# Antibody variants against Burkholderia Gp64

Target, Gp64: MSAITDRFEAVDKSGNKYNVVVRQDVIDTSTFAEQSSELGLKEFRLSNGEPLNRVSENVFRLVRSGIEITKV

Starting Fv, with VH and VL each numbered sequentially: VH: QVQLVQSGAEVKKPGASVKVSCKASGYTDTDYYMNWVRQAPRQGLEWMGMIDYDNGRTRYAQKFKDRVTMTRDTSTSTVYMELSSLRSEDTAVYYCARQSLYILDTDSWYWGQGTLVTVSS VL: DIVMTQTPLSLSVTPGQPASISCRSSESVLYPGEYDYLYWYLHKPGQPPQLLIYLASYRASGVPDRFSGSGSGTDFTLKISRVEAEDVGVYYCMQSLRSPYTFGGGTKVEIK

Co-folded model of the target and the binder:
């Protein structure tokens, strides 16, 4: 199961704007005696669901088109 | 470019402890797990555990949980692995390996150069 | 623990010829509906391990396109379309879906 933990805007070289969401896995760490959870790995997606490959700290690449976008 | 530089080789006697450091050089984010993996002579790779660099939480392989402690010092960008009650079977090359918290990352894993720890009487 | 089994244990390859390495996991490493948490590394003598393929099929930064990964679930393949001298070393698969992370036994690739 994953949850949205952050959102931000990014732009490509042509000035097109993109809304990016950060999804993070919620890892069940419960024991018999205690329920617990922790946050796991993160994924970037456009708000429309398209996954992004992280290229660097602020640069992402649309998996399908290869377009690079930069966090504003 | 990010580089992981580990401390130098160590020779230890049985029963002692060893503390290996792993320093990230260059500019890096804080969103990663630092894993420790060892390779004994003529053996495969064995995962020992990891530390979440951002919050300091650890997860240890059951085999090592009573003898291993992993810590980090955010002021120096350094992660430490300490293994206590050393035995000859602990002779191995110990690697730190940075795992990006981002599932799709073109540099999702990076490894240090390794640290040889020799345990002998 | 998820057991990772690599075959073959070694390959002797004529330069310019293809190579193929198999990795099987004792349990699926596919996170339901998303990604296989399967990685390929090359360990060259005197160097740290180098990531080649992440999530079964994605090529890591700087890795030549002669390397490709395929498969899903429990059955994975690394292919080298044309082996070069710098490809010599030991190749490992690894899963990171479940703790503890586990590695295959390695496949040594040599030039003949």
């Amino acid at each position: 199961m994953s949850a949205i933990t952050d959102r931000f805007e990014a732009v490509d070289k042509s000035g097109n704007k993109y809304n990016v969401v950060v999804r993070q896995d919620v890892i069940d760490t419960s024991t018999f005696a205690e329920q617990s959870s922790e946050l796991g790995l993160k994924e970037f997606r456009l708000s429309n669901g398209e996954p992004l490959n992280r290229v660097s700290e602020n640069v992402f690449r649309l998996v399908r088109s290869g377009i690079e976008i930069t966090k504003v | 470019q990010v580089q992981l530089v580990q401390s130098g080789a160590e020779v230890k006697k049985p029963g002692a402890s060893v503390k290996v450091s792993c320093k990230a050089s260059g500019y890096t984010d804080t969103d990663y797990y630092m894993n420790w993996v060892r390779q004994a002579p003529r053996q495969g790779l064995e995962w020992m555990g990891m530390i979440d660099y951002d919050n300091g939480r650890t997860r240890y392989a059951q085999k090592f949980k009573d003898r291993v402690t992993m810590t980090r010092d955010t002021s120096t960008s350094t992660v430490y692995m300490e293994l206590s009650s050393l035995r000859s079977e602990d002779t191995a090359v110990y690697y730190c390996a940075r795992q990006s918290l981002y599932i799709l990352d073109t540099d999702s894993w990076y490894w240090g150069q390794g640290t040889l720890v020799t345990v002998s009487s | 623990d998820i057991v990772m089994t690599q075959t073959p244990l070694s390959l002797s390859v004529t330069p310019g010829q293809p190579a193929s390495i198999s990795c099987r996991s004792s349990e699926s490493v596919l996170y339901p509906g998303e990604y296989d948490y399967l990685y390929w590394y090359l360990h060259k003598p005197g160097q740290p391990p180098q990531l080649l393929i992440y999530l079964a099929s994605y090529r890591a930064s700087g890795v030549p396109d002669r390397f490709s990964g395929s498969g899903s679930g429990t059955d994975f393949t690394l292919k080298i379309s044309r082996v070069e001298a710098e490809d010599v070393g030991v190749y490992y698969c690894m899963q990171s879906l479940r703790s503890p992370y586990t590695f295959g036994g390695g496949t040594k690739v040599e030039i003949k």

All structures and binding outcomes here were predicted by computational modelling rather than measured.

## Step 1: VH S100→A + VH Y102→E

The bottom line on VH S100→A + VH Y102→E was poorer predicted binding than the start. VH Y102 had rested against target K42, F44 and R54, while VH S100 only grazed target L41 and R54. The variant could not be placed reliably. Losing the aromatic ring was a plausible cause, though the mutations were not separated. The start remained the current lead.

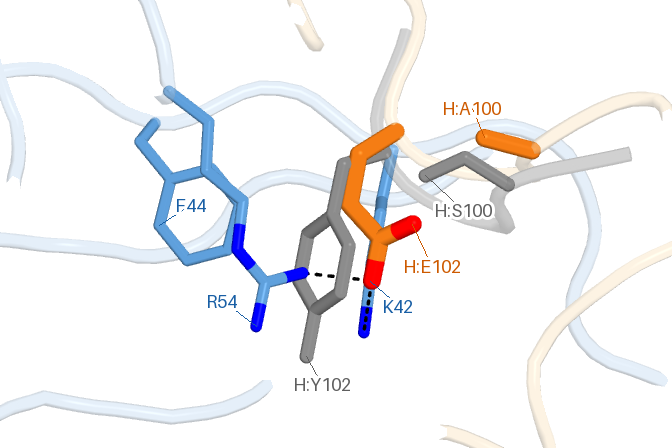
VH Y102→E + VH S100→A near target K42, F44 and R54, with old side chains gray, new ones orange and target residues blue. Each close-up shows one of several predicted models, with close polar atoms joined by dashes; a bond that most other predictions lack is treated as absent in the text.

## Step 2: VH T106→E

For VH T106→E, predicted binding was higher. Glutamate kept threonine's main-chain hydrogen bond to target R54, while adding packing against target V55 and a salt bridge to target R61. Its greater reach and negative charge probably suited this basic patch. The variant became the current lead.

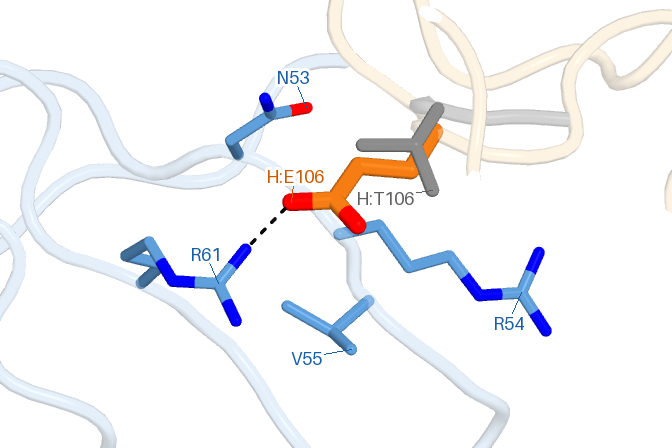
VH T106→E with target N53, R54, V55 and R61.

## Step 3: VH E106→P

The VH E106→P variant was modelled to bind less strongly than the current lead, and was dropped. Its position on the target was uncertain. Proline lacks both a charge and a backbone NH, so it probably sacrificed the bridge to target R61 and disturbed main-chain pairing with target R54.

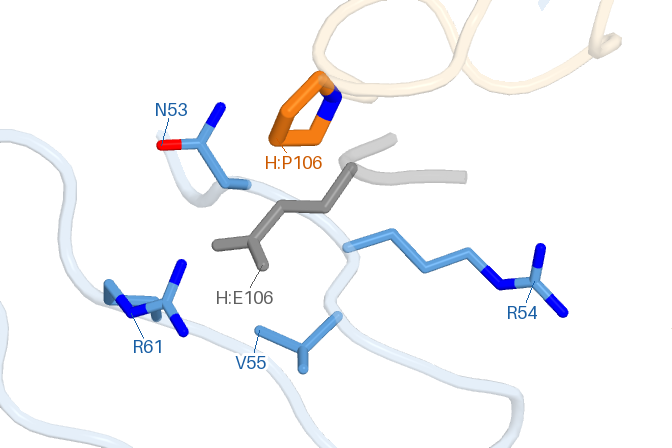
VH E106→P beside target N53, R54, V55 and R61.

## Step 4: VH L104→E

The binder with VH L104→E was predicted to bind far less avidly than the current lead. Leucine had lain against target L52 and N53, its backbone bonded to that of target R54. No dependable complex emerged with glutamate, perhaps because burying a charge there was too costly. Leucine stayed.

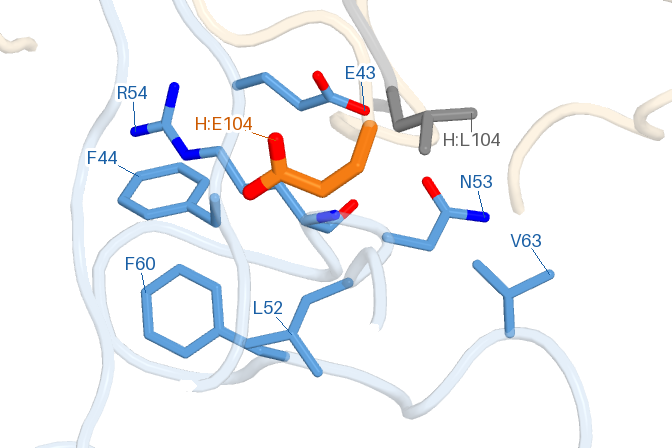
VH L104→E, overlaid on the earlier design's pose, with target F44, L52, N53 and R54.

## Step 5: VL S99→T

VL S99→T was expected to improve binding, and it was carried forward. Neither residue touched the target consistently. Elsewhere, VH R57 lost a salt bridge to target E38, and VH R98 came near the similarly charged target R54. These contacts did not explain the gain.

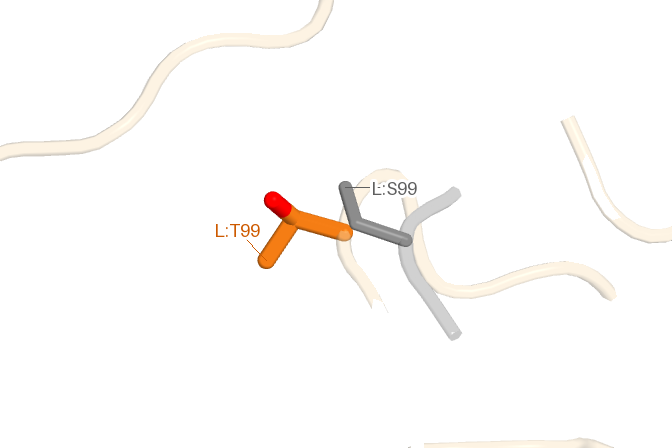
VL S99→T, with no target residue close enough to draw.

## Step 6: VH D31→G + VL Y31→K

The computed verdict on VH D31→G + VL Y31→K was poorer binding. Glycine removed the salt bridge to target K42, whereas lysine turned a glancing contact with target D25 into a salt bridge. VH R57 regained target E38, but VH E106 lost a backbone hydrogen bond to target N53. The losses apparently outweighed the gains, and neither mutation was kept.

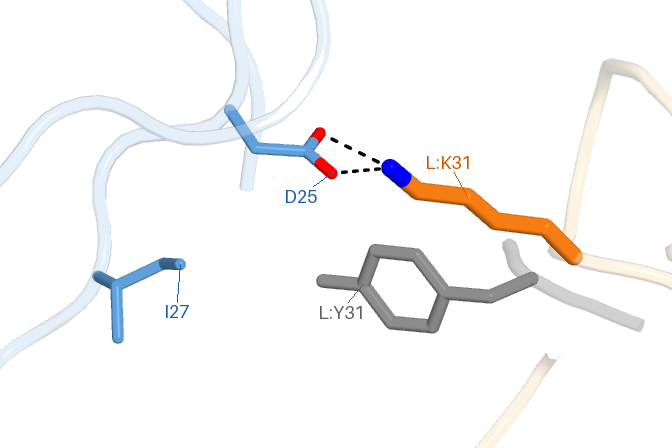
VL Y31→K with target D25 and I27.

## Step 7: VH D29→F + VH Y102→K

For VH D29→F + VH Y102→K, predicted binding was much lower, and the pair was discarded. VH D29 had formed a salt bridge with target R54, and VH Y102 had covered target K42, F44 and R54. The new geometry was unresolved, but removing an acid and adding a base beside these positive residues probably created repulsion.

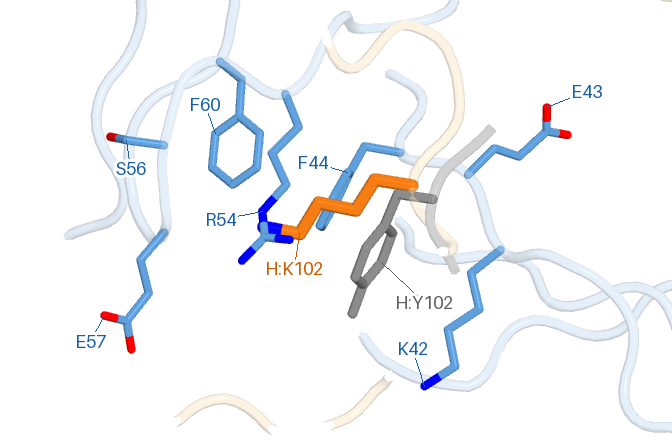
VH Y102→K, overlaid on the earlier design's pose, near target K42, F44 and R54.

## Step 8: VH I103→F

Assessed against the current lead, the VH I103→F variant bound far less strongly in the model. Isoleucine had nestled against target L41 and K42, pairing with the latter's backbone. The variant found no convincing placement, suggesting that a rigid ring fitted poorly where the main chains met. Isoleucine was retained.

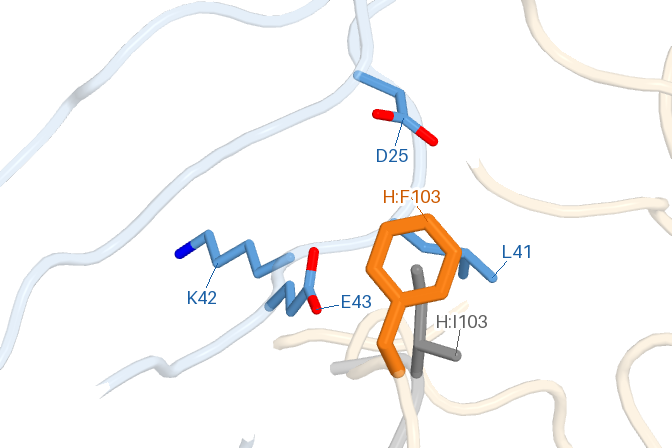
VH I103→F with target D25, L41, K42 and E43.

## Step 9: VH L104→F

The binder with VH L104→F was expected to bind less avidly than the current lead. Phenylalanine preserved leucine's contacts with target P51, N53 and the R54 backbone, but exchanged target L52 for V63. VH D105 lost its backbone hydrogen bond to target N53, although VL E34 gained a bridge to target R23 and VL Y58 met target V63. The ring may have sat less snugly, and it was not adopted.

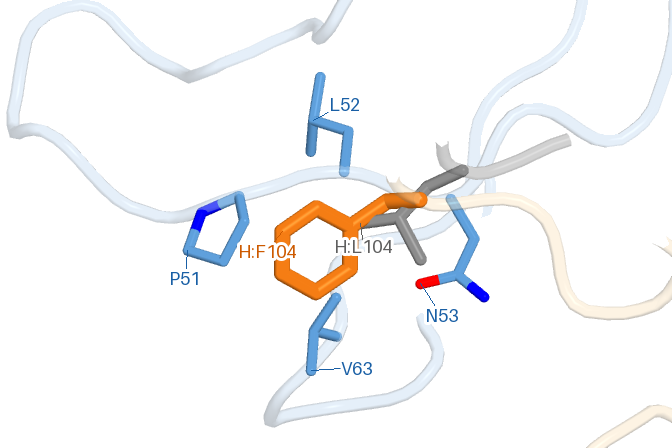
VH L104→F among target P51, L52, N53 and V63.

## Step 10: VH Y102→F + VH D105→I

VH Y102→F + VH D105→I was predicted to weaken binding greatly, and was set aside with no trustworthy bound structure. VH D105 had supplied packing and a salt bridge to target R54, plus a backbone hydrogen bond to target N53. Losing that charge seemed more disruptive than removing a hydroxyl from the ring facing target F44, but neither mutation was tested alone.

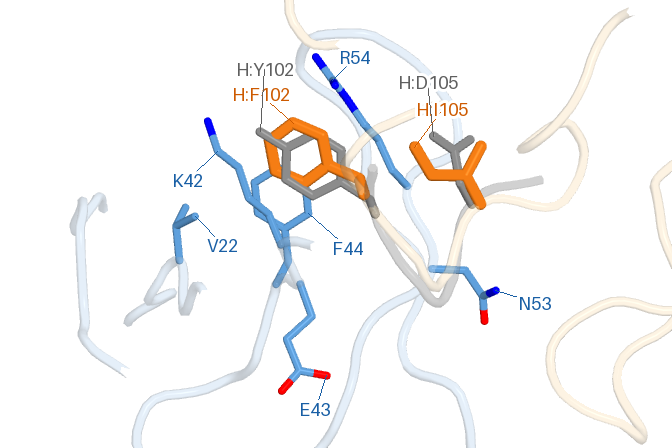
VH Y102→F + VH D105→I near target K42, F44, N53 and R54.

## Step 11: VH D107→N + VL Y101→H

The upshot of VH D107→N + VL Y101→H was improved predicted binding, and both entered the current lead. VH 107 only brushed target V55 before and after, and VL 101 made no lasting target contact. VH Y27 gained packing against target S56, while VH R98 no longer sat close to the positive target R54. The benefit may therefore have been indirect.

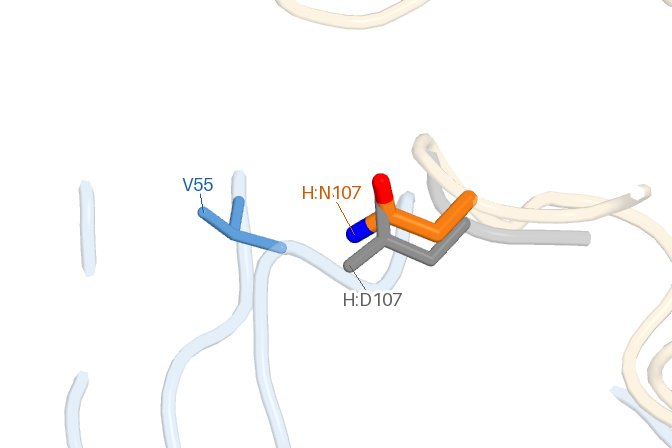
VH D107→N beside target V55.

## Step 12: VH Y33→H + VH L104→V

For VH Y33→H + VH L104→V, computed binding was far lower, so the current lead stood. VH Y33 had leaned on target L39 and hydrogen-bonded to its backbone, while VH L104 contacted target L52 and N53. The shorter replacements may have failed to reach these partners, although the modelled complex was too uncertain to show this.

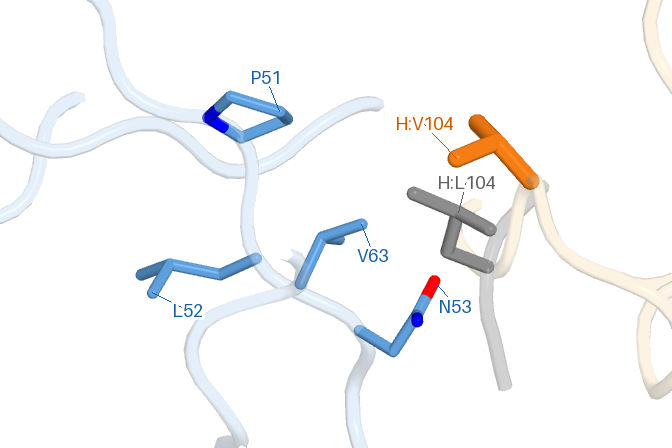
VH L104→V with target P51, L52, N53 and V63.

## Step 13: VH I103→D

The VH I103→D variant was modelled to bind much less strongly than the current lead, and was rejected. Isoleucine had packed against target L41 while pairing with the target K42 backbone. Aspartate gave no well-defined binding arrangement, plausibly because a short, charged side chain was a poor neighbour for leucine.

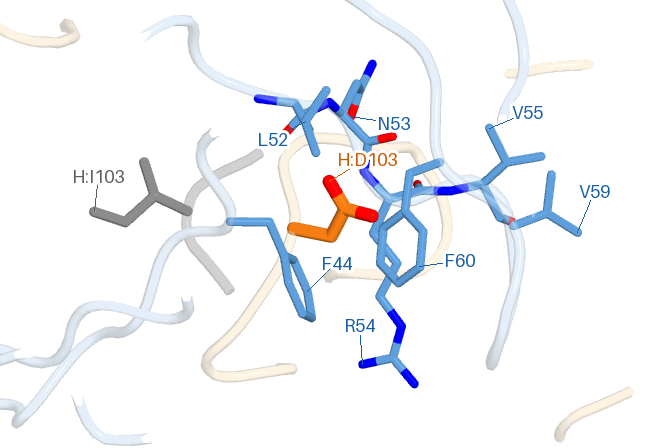
VH I103→D, overlaid on the earlier design's pose, with target F44, L52, N53 and R54.

## Step 14: VH Q99→M + VL P32→R

The binder with VH Q99→M + VL P32→R was predicted to bind more avidly than the current lead, and replaced it. Where proline had made no stable contact, arginine formed salt bridges with target D25 and E43, despite the nearby positive target R45. Methionine kept glutamine's faint contact with target L39 and also grazed target L41. VL Y31 gained a hydrogen bond to target D25 and packing against target L41. The new charge pairing was a plausible contributor, but the gain belonged to the mutations jointly.

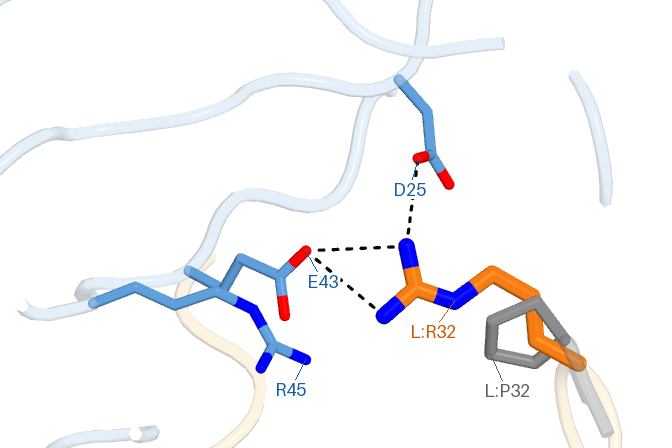
VL P32→R with target D25, E43 and R45.

## Step 15: VH I103→Y + VL Y58→V

VH I103→Y + VL Y58→V was expected to weaken binding sharply, and neither was kept. VH I103 had engaged target L41 and K42, whereas VL Y58 only skimmed target N53 and V63. The variant could not be positioned with confidence. As in step 8, an aromatic ring at VH 103 probably fitted badly, though the VL mutation may have contributed.

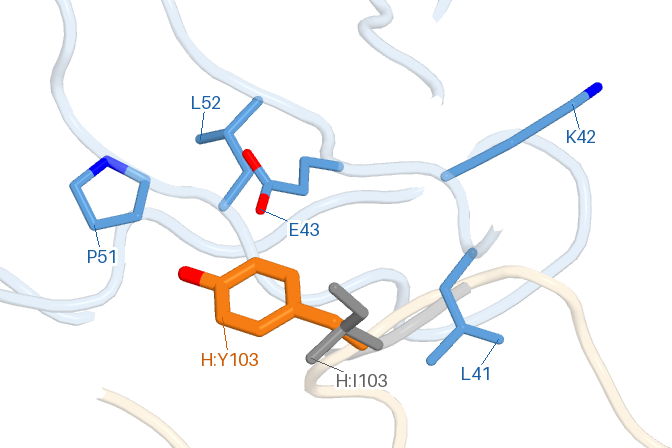
VH I103→Y near target L41, K42, E43, P51 and L52.

## Step 16: VH L104→W + VH E106→P

The bottom line on VH L104→W + VH E106→P was poorer predicted binding, leaving the current lead unchanged. Tryptophan gave up target L52 but lay against target P51 and V63, with hydrogen bonds to target E43 and, through its backbone, N53 and R54. Proline merely rested on target N53, losing glutamate's backbone hydrogen bonds and its contacts with target V55 and R61. VH T28 also lost a hydrogen bond to target E57. The added contacts apparently could not cover these losses.

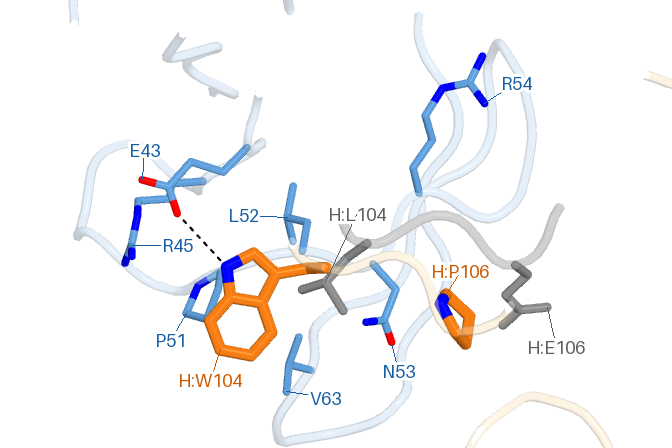
VH L104→W + VH E106→P with target E43, P51, L52, N53, R54 and V63.

## Step 17: VH E106→K + VL S96→T

For VH E106→K + VL S96→T, modelled binding was lower, and the pair was dropped. Lysine still met target V55 and the R54 backbone, but lost the bridge to target R61 and the backbone bond to target N53. VL 96 lost a marginal contact with target L39, and VH R59 its bridge to target E38. Charge reversal was a likely cause, though it was not isolated.

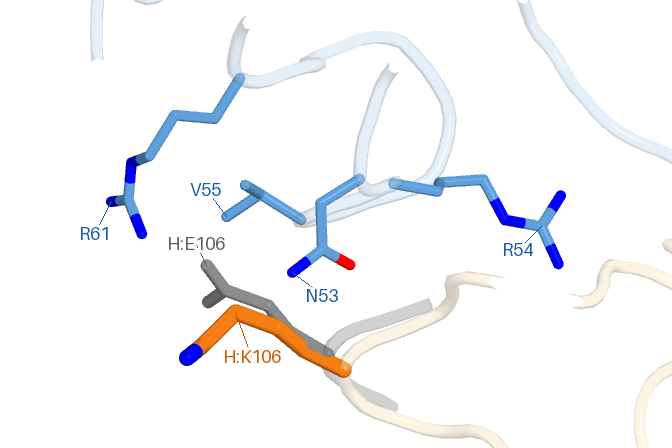
VH E106→K beside target N53, R54, V55 and R61.

## Step 18: VH E106→P

The VH E106→P variant was predicted to bind far less strongly than the current lead, and was not kept. Glutamate's interactions with target N53, R54, V55 and R61 shrank to faint contacts with target N53 and R54, and VH L104 lost its packing against target N53. The milder decline in step 16 suggested that tryptophan had partly cushioned the proline.

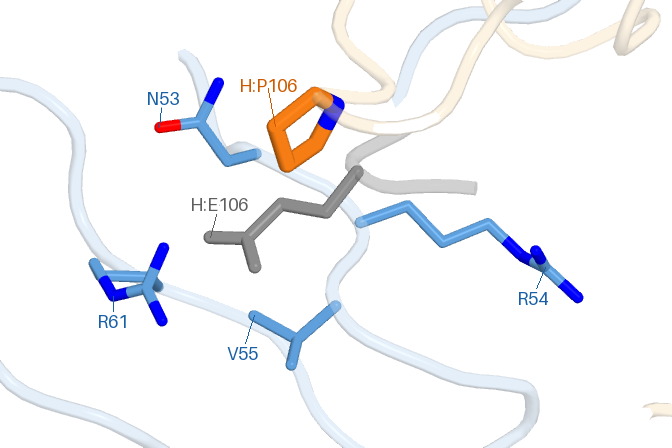
VH E106→P with target N53, R54, V55 and R61.

## The final design

The best design came from step 14 and was predicted to bind far better than the start. It carried VH T106→E + VH D107→N + VH Q99→M + VL S99→T + VL Y101→H + VL P32→R.

Final sequence: VH: QVQLVQSGAEVKKPGASVKVSCKASGYTDTDYYMNWVRQAPRQGLEWMGMIDYDNGRTRYAQKFKDRVTMTRDTSTSTVYMELSSLRSEDTAVYYCARMSLYILDENSWYWGQGTLVTVSS VL: DIVMTQTPLSLSVTPGQPASISCRSSESVLYRGEYDYLYWYLHKPGQPPQLLIYLASYRASGVPDRFSGSGSGTDFTLKISRVEAEDVGVYYCMQSLRTPHTFGGGTKVEIK

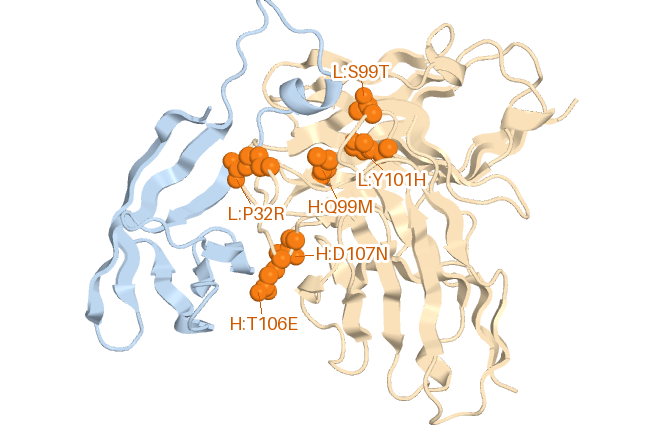
The whole final complex, with the target pale blue, the binder pale orange and side chains that differ from the start as orange spheres.

## What Gp64 wanted from a binder

The predictions favored a CDR-H3 loop that paired its backbone with target K42 and R54. Aliphatic side chains suited its middle, with isoleucine at VH 103 against target L41 and leucine at VH 104 against target L52 and N53. Tyrosine at VH 102 covered target K42, F44 and R54, although it was only ever changed alongside another residue.

Around this core, the models favored complementary charges, most clearly glutamate at VH 106 facing target R61. Paired mutations gave less direct support for aspartates at VH 29 and VH 105 near target R54, aspartate at VH 31 near target K42, and arginine at VL 32 near target D25 and E43.

The predictions argued against aromatic or acidic residues at VH 103, glutamate or phenylalanine at VH 104, and proline at VH 106. Less certainly, they also disfavored charged residues at VH 102 and lysine at VH 106.